Designing a minibinder for a Thermoleophilia acyl-CoA thioesterase

This site on the acyl-CoA thioesterase from Thermoleophilia poses a mixed chemical problem. An exposed strand edge offers backbone hydrogen bonds, while the neighboring helix mingles hydrophobic and charged side chains. A binder must cover the greasy surface without stranding the polar groups.

Target sequence: MGIADANTAGNVHGGVIMHLCDEVAGIAAVRHSGRRVVTVAMDRMTFLLPIYTGQLVTVLATVNAAWRSSMEVGVRLQSEHVRTGETAHASTAYLTMVALDDEGRPAEVPPLAPETAEEGRRAREAQVRRDNRLAERAGIDAERART

Starting binder: MIIKMTKKEALEFLAKDDEIVEYKGEYIKLSARVNGKRHEVEITFSADDDLEEVLKELREIRKRILKIIEVED

This is the structural model for those sequences.
Amino acid sequence: MGIADANTAGNVHGGVIMHLCDEVAGIAAVRHSGRRVVTVAMDRMTFLLPIYTGQLVTVLATVNAAWRSSMEVGVRLQSEHVRTGETAHASTAYLTMVALDDEGRPAEVPPLAPETAEEGRRAREAQVRRDNRLAERAGIDAERART
Amino acid sequence: MIIKMTKKEALEFLAKDDEIVEYKGEYIKLSARVNGKRHEVEITFSADDDLEEVLKELREIRKRILKIIEVED
């Protein structure tokens, strides 16, 4: 039953929200790549507002950028109060997903061709997030090499 | 349980505006934009739904999409 997923305050647990984001992002990544995908990172998960029982939940997943075998999928969760129709932005997540071939190795994904200014902005922002993640990993690897 | 369809049929399925999936008398709507933006997915459900069942259905949708893509070969 859905009630078991709500806490005593009547809202949906953050872990369930993360799982929803991952599953919907996976659908978007499969549609883009034509391949099985795995999540390798979840960047910048933000819980802005609780999601409560009695609300409609809309999860919008967009492939923001594609690289050789990886994609960034942006996910937005919106809540809607059924009686008033009021909507609110509840959560945002950015996931990095890798396409896999039949042997479980990274497979190339089709390039993403932004068509609007908004899509272009999403791609540029995704590149910033990727560059920061890679720089962080490189810095940590260098620090470990000193020990 | 092999679903056979032509490449054209599979592409038309993936480009549909929506898909209604019946789930214990409720619906999960998978929306693809009419303009052919296959890289966007919108799913709507009630917070009162059994969320574990919603997650199971999302995984089935993912599997269904992969199966359609395989048929294109």

The 73-residue binder begins with its third strand paired against the target's edge and its second helix lying along the target's helix. All structures here are modeled, and every verdict on binding is a prediction drawn from them, not a measurement. Mutations are always in the binder. Each mutant is made from and compared with the reference, the best design so far.

Problem 1. What happens with I to V at position 43, T to V at 44 and L to Y at 58?

Solution. The predicted effect is negative, and the mutant has no reliable placement. In the reference, strand residues I43 and T44 respectively touch target V24 and hydrogen-bond to target T58, while helix residue L58 meets target E23, V24 and I27. Valine lacks threonine's hydroxyl and tyrosine may crowd the helices, but neither effect is isolated.

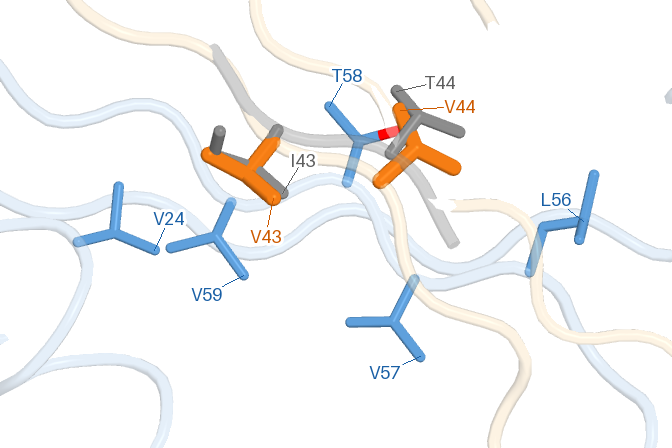
I to V at 43 and T to V at 44 near target V24, T58 and V59, with old side chains gray, new ones orange and target residues blue. Here and below, any dashes link polar atoms that lie close in one sampled model; the text counts only contacts that most of the models share.

Problem 2. How does the binder fare with E to M at position 40, I to E at 43 and L to W at 51?

Solution. It is a far poorer predicted binder, with no dependable pose. Methionine cannot keep E40's salt bridge to target R122, glutamate would put charge beside target V24, and tryptophan may not fit where L51 meets target V12 and V16.

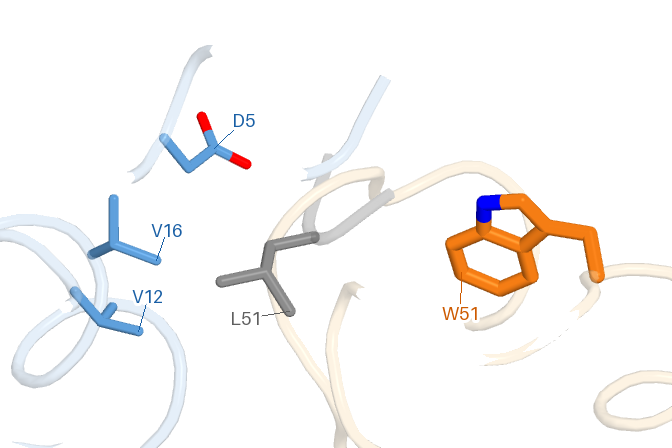
L to W at 51 near target V12 and V16, with the mutant laid onto the reference pose.

Problem 3. What follows from I to T at position 43, D to S at 50 and L to Q at 66?

Solution. The set is predicted to impair binding, and its position is uncertain. Loop residue D50 has no regular partner, but I43 covers target V24 and helix residue L66 covers target V30, R35 and R36. Making both polar plausibly weakens that packing.

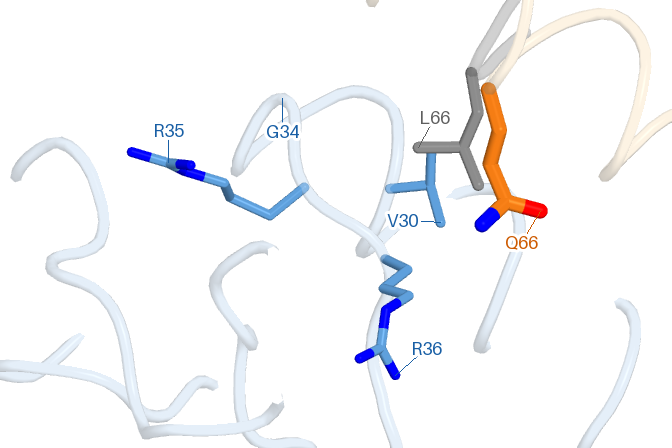
L to Q at 66 near target V30, R35 and R36.

Problem 4. What about L to K at position 11, H to Q at 39 and I to V at 43?

Solution. These mutations are predicted to improve binding, and the mutant becomes the reference. Q39 keeps the backbone pairing with target V63 and the contact with target L112, and now reaches target H32. V43 preserves isoleucine's contacts with target V24 and V59, so valine can be accommodated despite mutant 1. Position 11, in the first helix, stays off the interface.

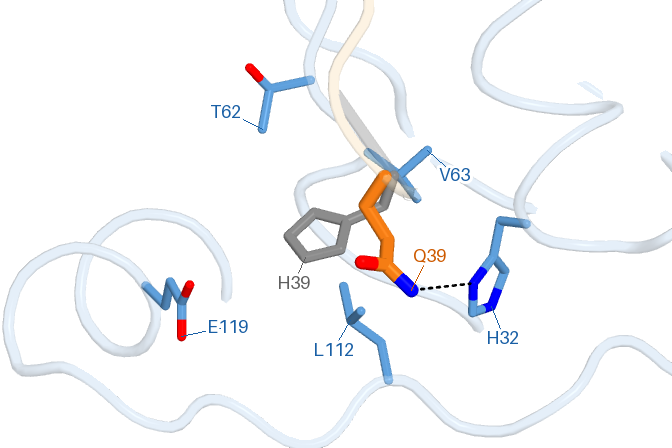
H to Q at 39 near target H32, V63 and L112.

Problem 5. How do A to S at position 15 and K to D at 29 affect the design?

Solution. The predicted effect is strongly positive, and both mutations carry forward. Loop residue S15 only grazes target R31, and position 29, in the second strand, makes no lasting contact before or after. However, binder F13 now rests against target I27 and R31 and hydrogen-bonds to R31 through its backbone. The benefit may therefore be indirect.

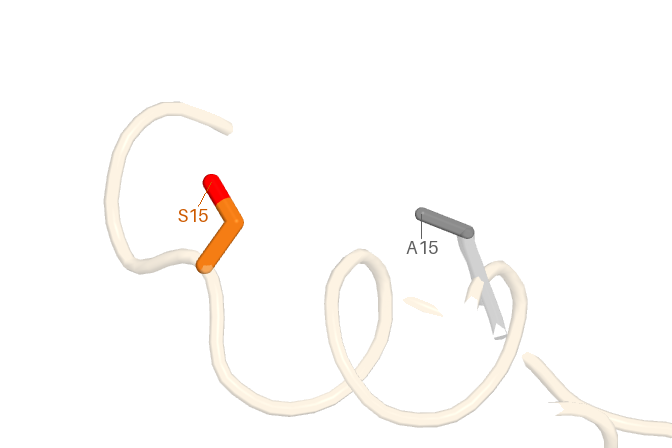
A to S at 15, with the old binder laid onto the new pose and no target residue close enough to draw.

Problem 6. What results from E to K at position 22, I to L at 65 and L to I at 66?

Solution. This combination is expected to reduce affinity sharply. Position 22 remains away from the target. In the second helix, L65 trades target I27 for R31, and I66 adds target R35. Binder F13 loses its hold on target I27 and R31, which may matter more than these local exchanges.

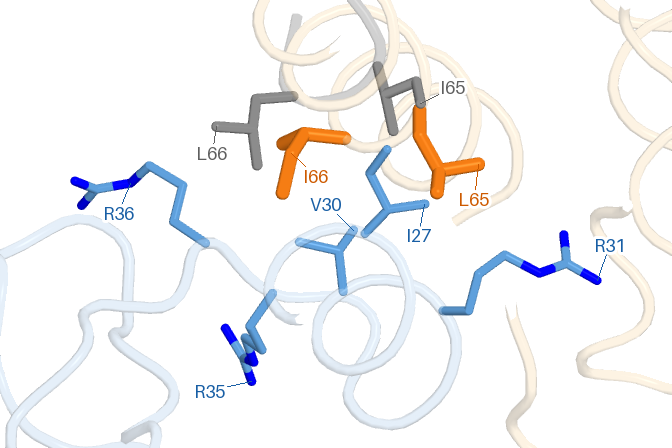
I to L at 65 and L to I at 66 near target I27, V30, R31 and R36.

Problem 7. What happens with A to F at position 32, Q to H at 39, L to E at 58 and L to F at 66?

Solution. The result is a much poorer predicted binder. H39 loses glutamine's hydrogen bond to target R31 and its pairing with target V63. E58 sits near target E23, where like charges probably repel. Both new phenylalanines reach target I27, perhaps displacing binder F13, which no longer lies against it.

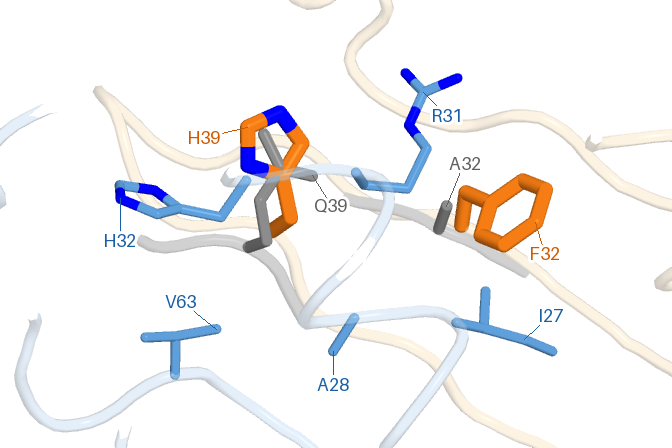
Q to H at 39 and A to F at 32 near target I27, R31, H32 and V63.

Problem 8. What do S to N at position 46 and L to I at 66 do?

Solution. Predicted binding is essentially unchanged, so the reference stays. At the strand's end, N46 meets target L56, whereas serine only brushed target Q55. I66 keeps leucine's partners, target V30 and R36. Binder R59 loses its salt bridge to target E23, possibly offsetting any gain.

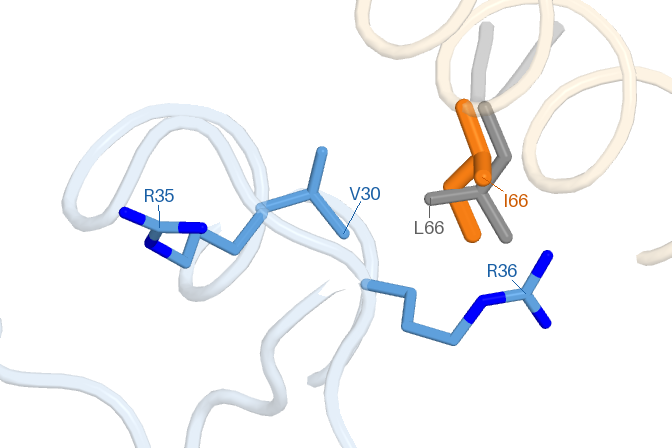
L to I at 66 near target V30, R35 and R36.

Problem 9. And R to N at position 38 with L to I at 66?

Solution. The predicted effect is neutral, and neither mutation is kept. Strand residue R38 touches target T62, L112 and E119. The shorter asparagine keeps only T62 but hydrogen-bonds to the backbone of target V63, apparently an even trade. I66 again retains leucine's contacts.

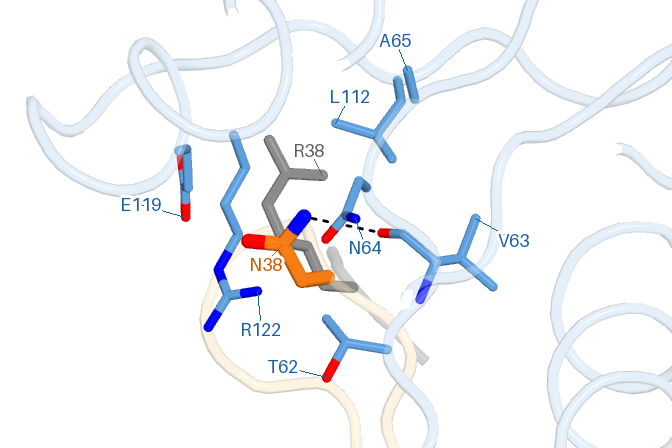
R to N at 38 near target T62, V63, L112 and E119.

Problem 10. What follows from F to L at position 13, S to A at 15, R to K at 38 and Q to N at 39?

Solution. Together they are predicted to impair binding severely. Positions 13 and 15 lose contact with the target, and K38 merely skims target R31 in place of arginine's partners. N39 still pairs with target V63 but no longer bonds to R31, perhaps because it is too short. Much of the cluster around target R31 is gone.

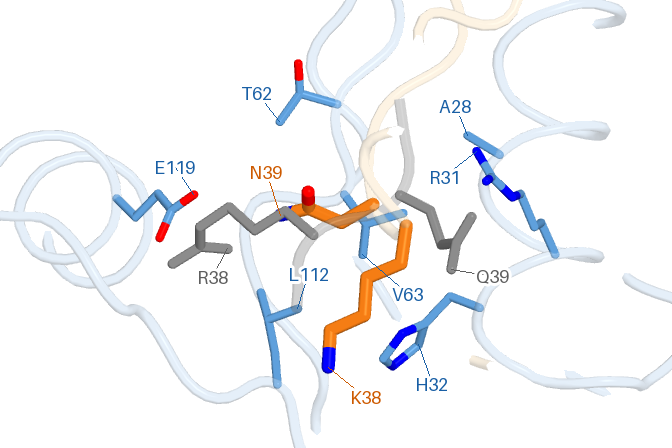
Q to N at 39 and R to K at 38 near target R31, H32, V63 and E119.

Problem 11. How does the design respond to F to Y at position 13, L to F at 55 and L to I at 58?

Solution. Affinity is expected to fall. Helix residue F55 adds target V16 and E23 to leucine's H19 and L20, but I58 loses target V24 and Y13 leaves the interface. Binder R59 also loses its salt bridge. Wider coverage at 55 seems insufficient compensation.

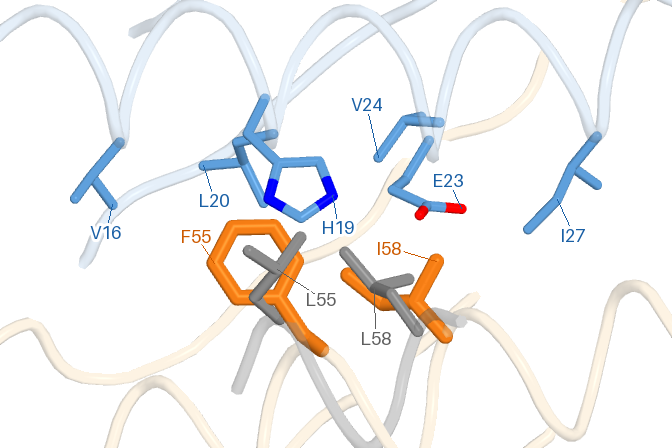
L to F at 55 and L to I at 58 near target H19, L20, E23 and V24.

Problem 12. What is the effect of R to F at position 38 and I to L at 69?

Solution. The predicted effect is strongly negative. F38 lies against target N64, L112, P114 and E119, but cannot complement the glutamate's charge. L69 retains only a faint version of isoleucine's contact with target G34. Binder F13 also lets go of target I27 and R31, suggesting a wider shift.

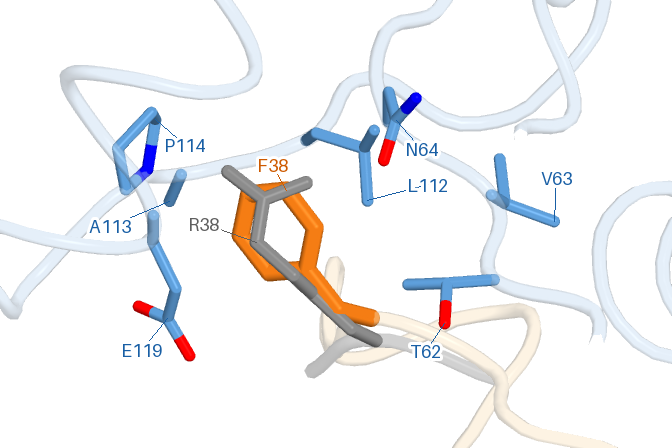
R to F at 38 near target N64, L112, P114 and E119.

Problem 13. What do I to L at position 65 and L to I at 66 do on their own?

Solution. The pair gives a far poorer predicted binder. L65 loosens against target I27 and V30, I66 keeps its partners, and binder F13 again detaches. Mutant 6 therefore needs no contribution from position 22 to explain its result. Since I66 is tolerated in mutants 8 and 9, L65 is the likelier cause in this setting.

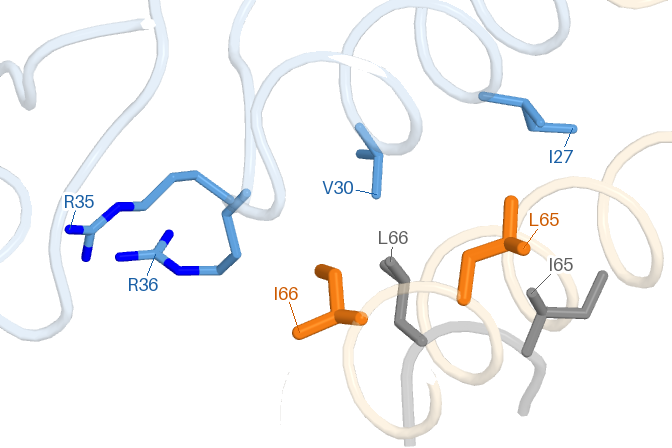
I to L at 65 and L to I at 66 near target I27, V30 and R36, with the old binder laid onto the new pose.

Problem 14. What comes of Q to Y at position 39, E to Q at 40 and A to E at 47?

Solution. They are expected to reduce affinity greatly, and no trustworthy complex emerges. In the reference, Q39 and A47 pair with target V63 and Q55 at opposite ends of the strand, while E40 touches target T62. Larger side chains at both ends might disturb the pairing.

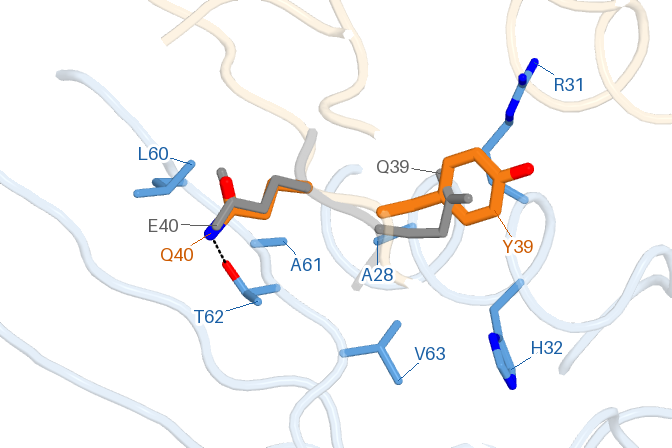
Q to Y at 39 and E to Q at 40 near target R31, H32, T62 and V63.

Problem 15. What about K to W at position 16, E to M at 42, T to L at 44 and F to L at 45?

Solution. Predicted binding is much poorer. W16 forfeits lysine's hydrogen bond to the backbone of target R31, and L44 forfeits threonine's to target T58. M42 adds target L60, while L45 trades side-chain contact with target V57 for I3. The new hydrophobic contacts apparently cannot replace what is lost.

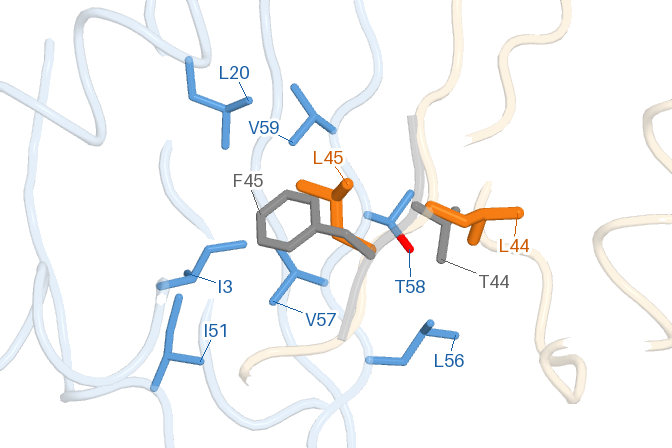
F to L at 45 and T to L at 44 near target I3, L20, V57 and T58.

Problem 16. How do A to Y at position 47, L to S at 51, L to W at 58 and L to W at 66 fare?

Solution. The predicted effect is heavily negative, with no credible docking. Serine would withdraw L51's hydrophobic cover from target H13 and V16. The aromatic rings may overfill the spaces beside target Q55, V24 and V30, though the blame cannot be divided.

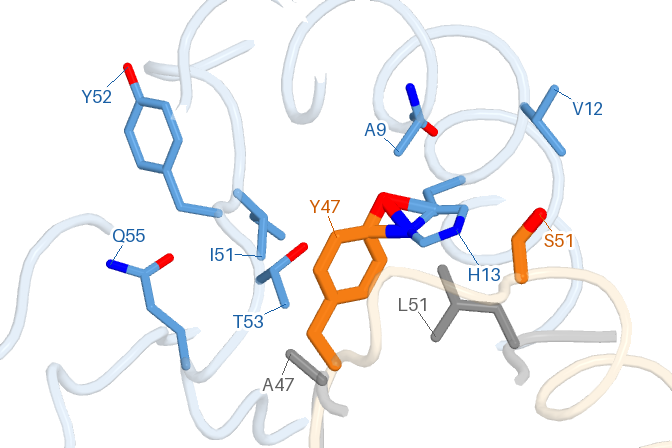
A to Y at 47 and L to S at 51 near target V12, H13 and Q55.

Problem 17. What happens with V to W at position 41, V to M at 43, R to K at 59 and R to H at 62?

Solution. This set is predicted to impair binding greatly. W41 and M43 keep their strand pairing, but W41 extends to target R31, where binder F13 loses its place. Neither K59 nor H62 keeps arginine's salt bridge to target E23, although H62 hydrogen-bonds to it. Crowding and lost charge pairing may both contribute.

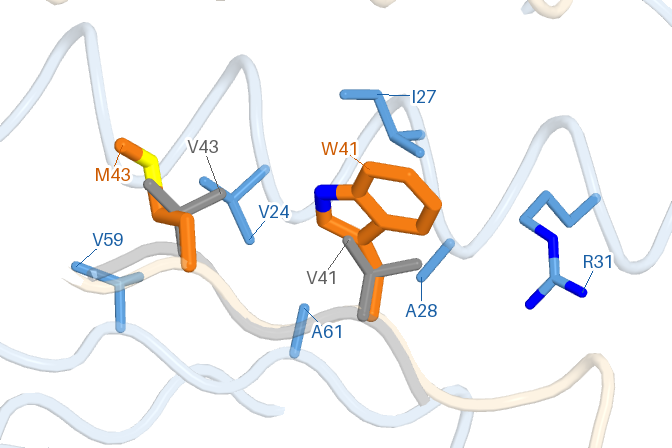
V to W at 41 and V to M at 43 near target V24, I27, A28 and R31.

Problem 18. What results from combining R to N at position 38, S to N at 46, I to L at 65 and L to I at 66?

Solution. The combination is expected to enhance affinity and becomes the reference. N38 again bonds to the backbone of target V63, while binder K37 takes up target L112 and E119. N46 and L65 make only light contacts, and I66 holds target V30 and R36. Binder F13 stays in place this time. The contacts do not fully explain why mutations that are neutral or harmful in smaller sets are favored together.

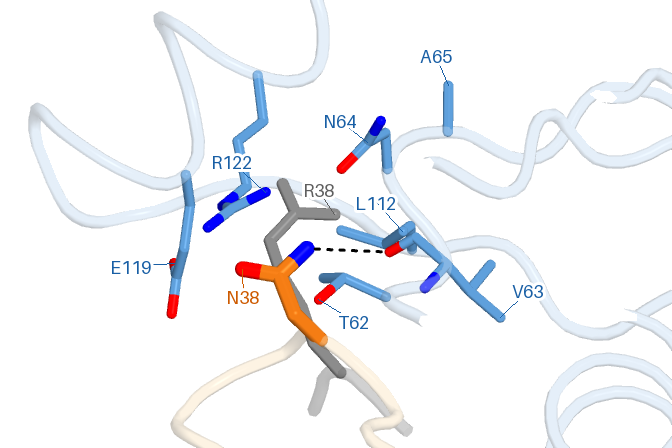
R to N at 38 near target T62, V63, L112 and E119.

Problem 19. What follows from N to K at position 38, V to I at 43 and N to S at 46?

Solution. The mutant is a poorer predicted binder and is not kept. K38 lacks the hydrogen bond to target V63, and binder K37 loses target L112 and E119. I43 adds side-chain contact with target V59, while S46 touches as lightly as asparagine. The losses around position 38 are the likeliest explanation.

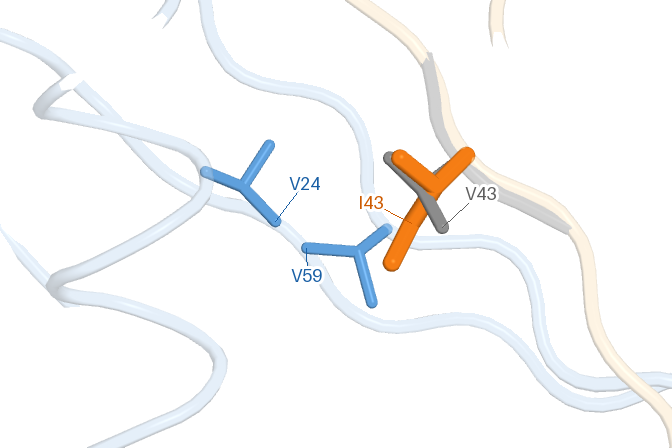
V to I at 43 near target V24 and V59.

The best design is mutant 18, a far better predicted binder than the start, with a confidently modeled interface. It carries K11, S15, D29, N38, Q39, V43, N46, L65 and I66.

Final binder: MIIKMTKKEAKEFLSKDDEIVEYKGEYIDLSARVNGKNQEVEVTFNADDDLEEVLKELREIRKRLIKIIEVED

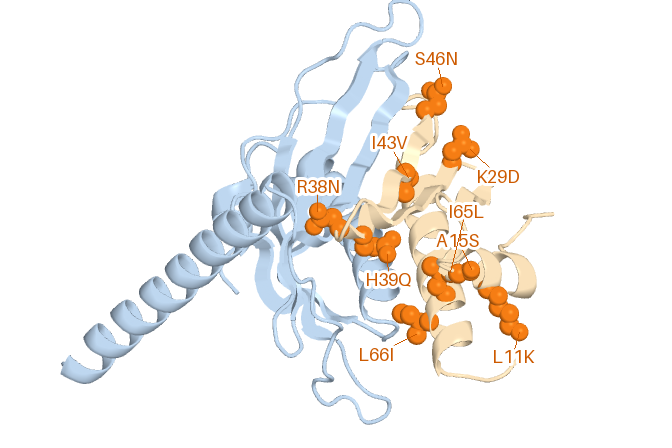
The final complex, with the target pale blue, the binder pale orange and side chains that differ from the start as orange spheres.

The predictions favor a binder whose backbone at 39, 41, 43, 45 and 47 pairs with target V63, A61, V59, V57 and Q55. Valines at 41 and 43 and phenylalanine at 45 cover the adjacent hydrophobic surface, while asparagine at 38 adds a hydrogen bond to the strand edge. Around target R31, they favor binder F13, S15, K16 and Q39, combining an aromatic ring with hydrogen-bonding groups.

Along the binder's second helix, the preference is for leucines at 51, 55 and 58, aliphatic side chains at 66 and 69, and arginines at 59 and 62 facing target E23. The models disfavor sets that add bulky rings at 39, 41 or 58, put acids at 43 or 58, or dislodge F13. Most mutations are tested in groups, so these preferences are inferences and can depend on neighboring residues.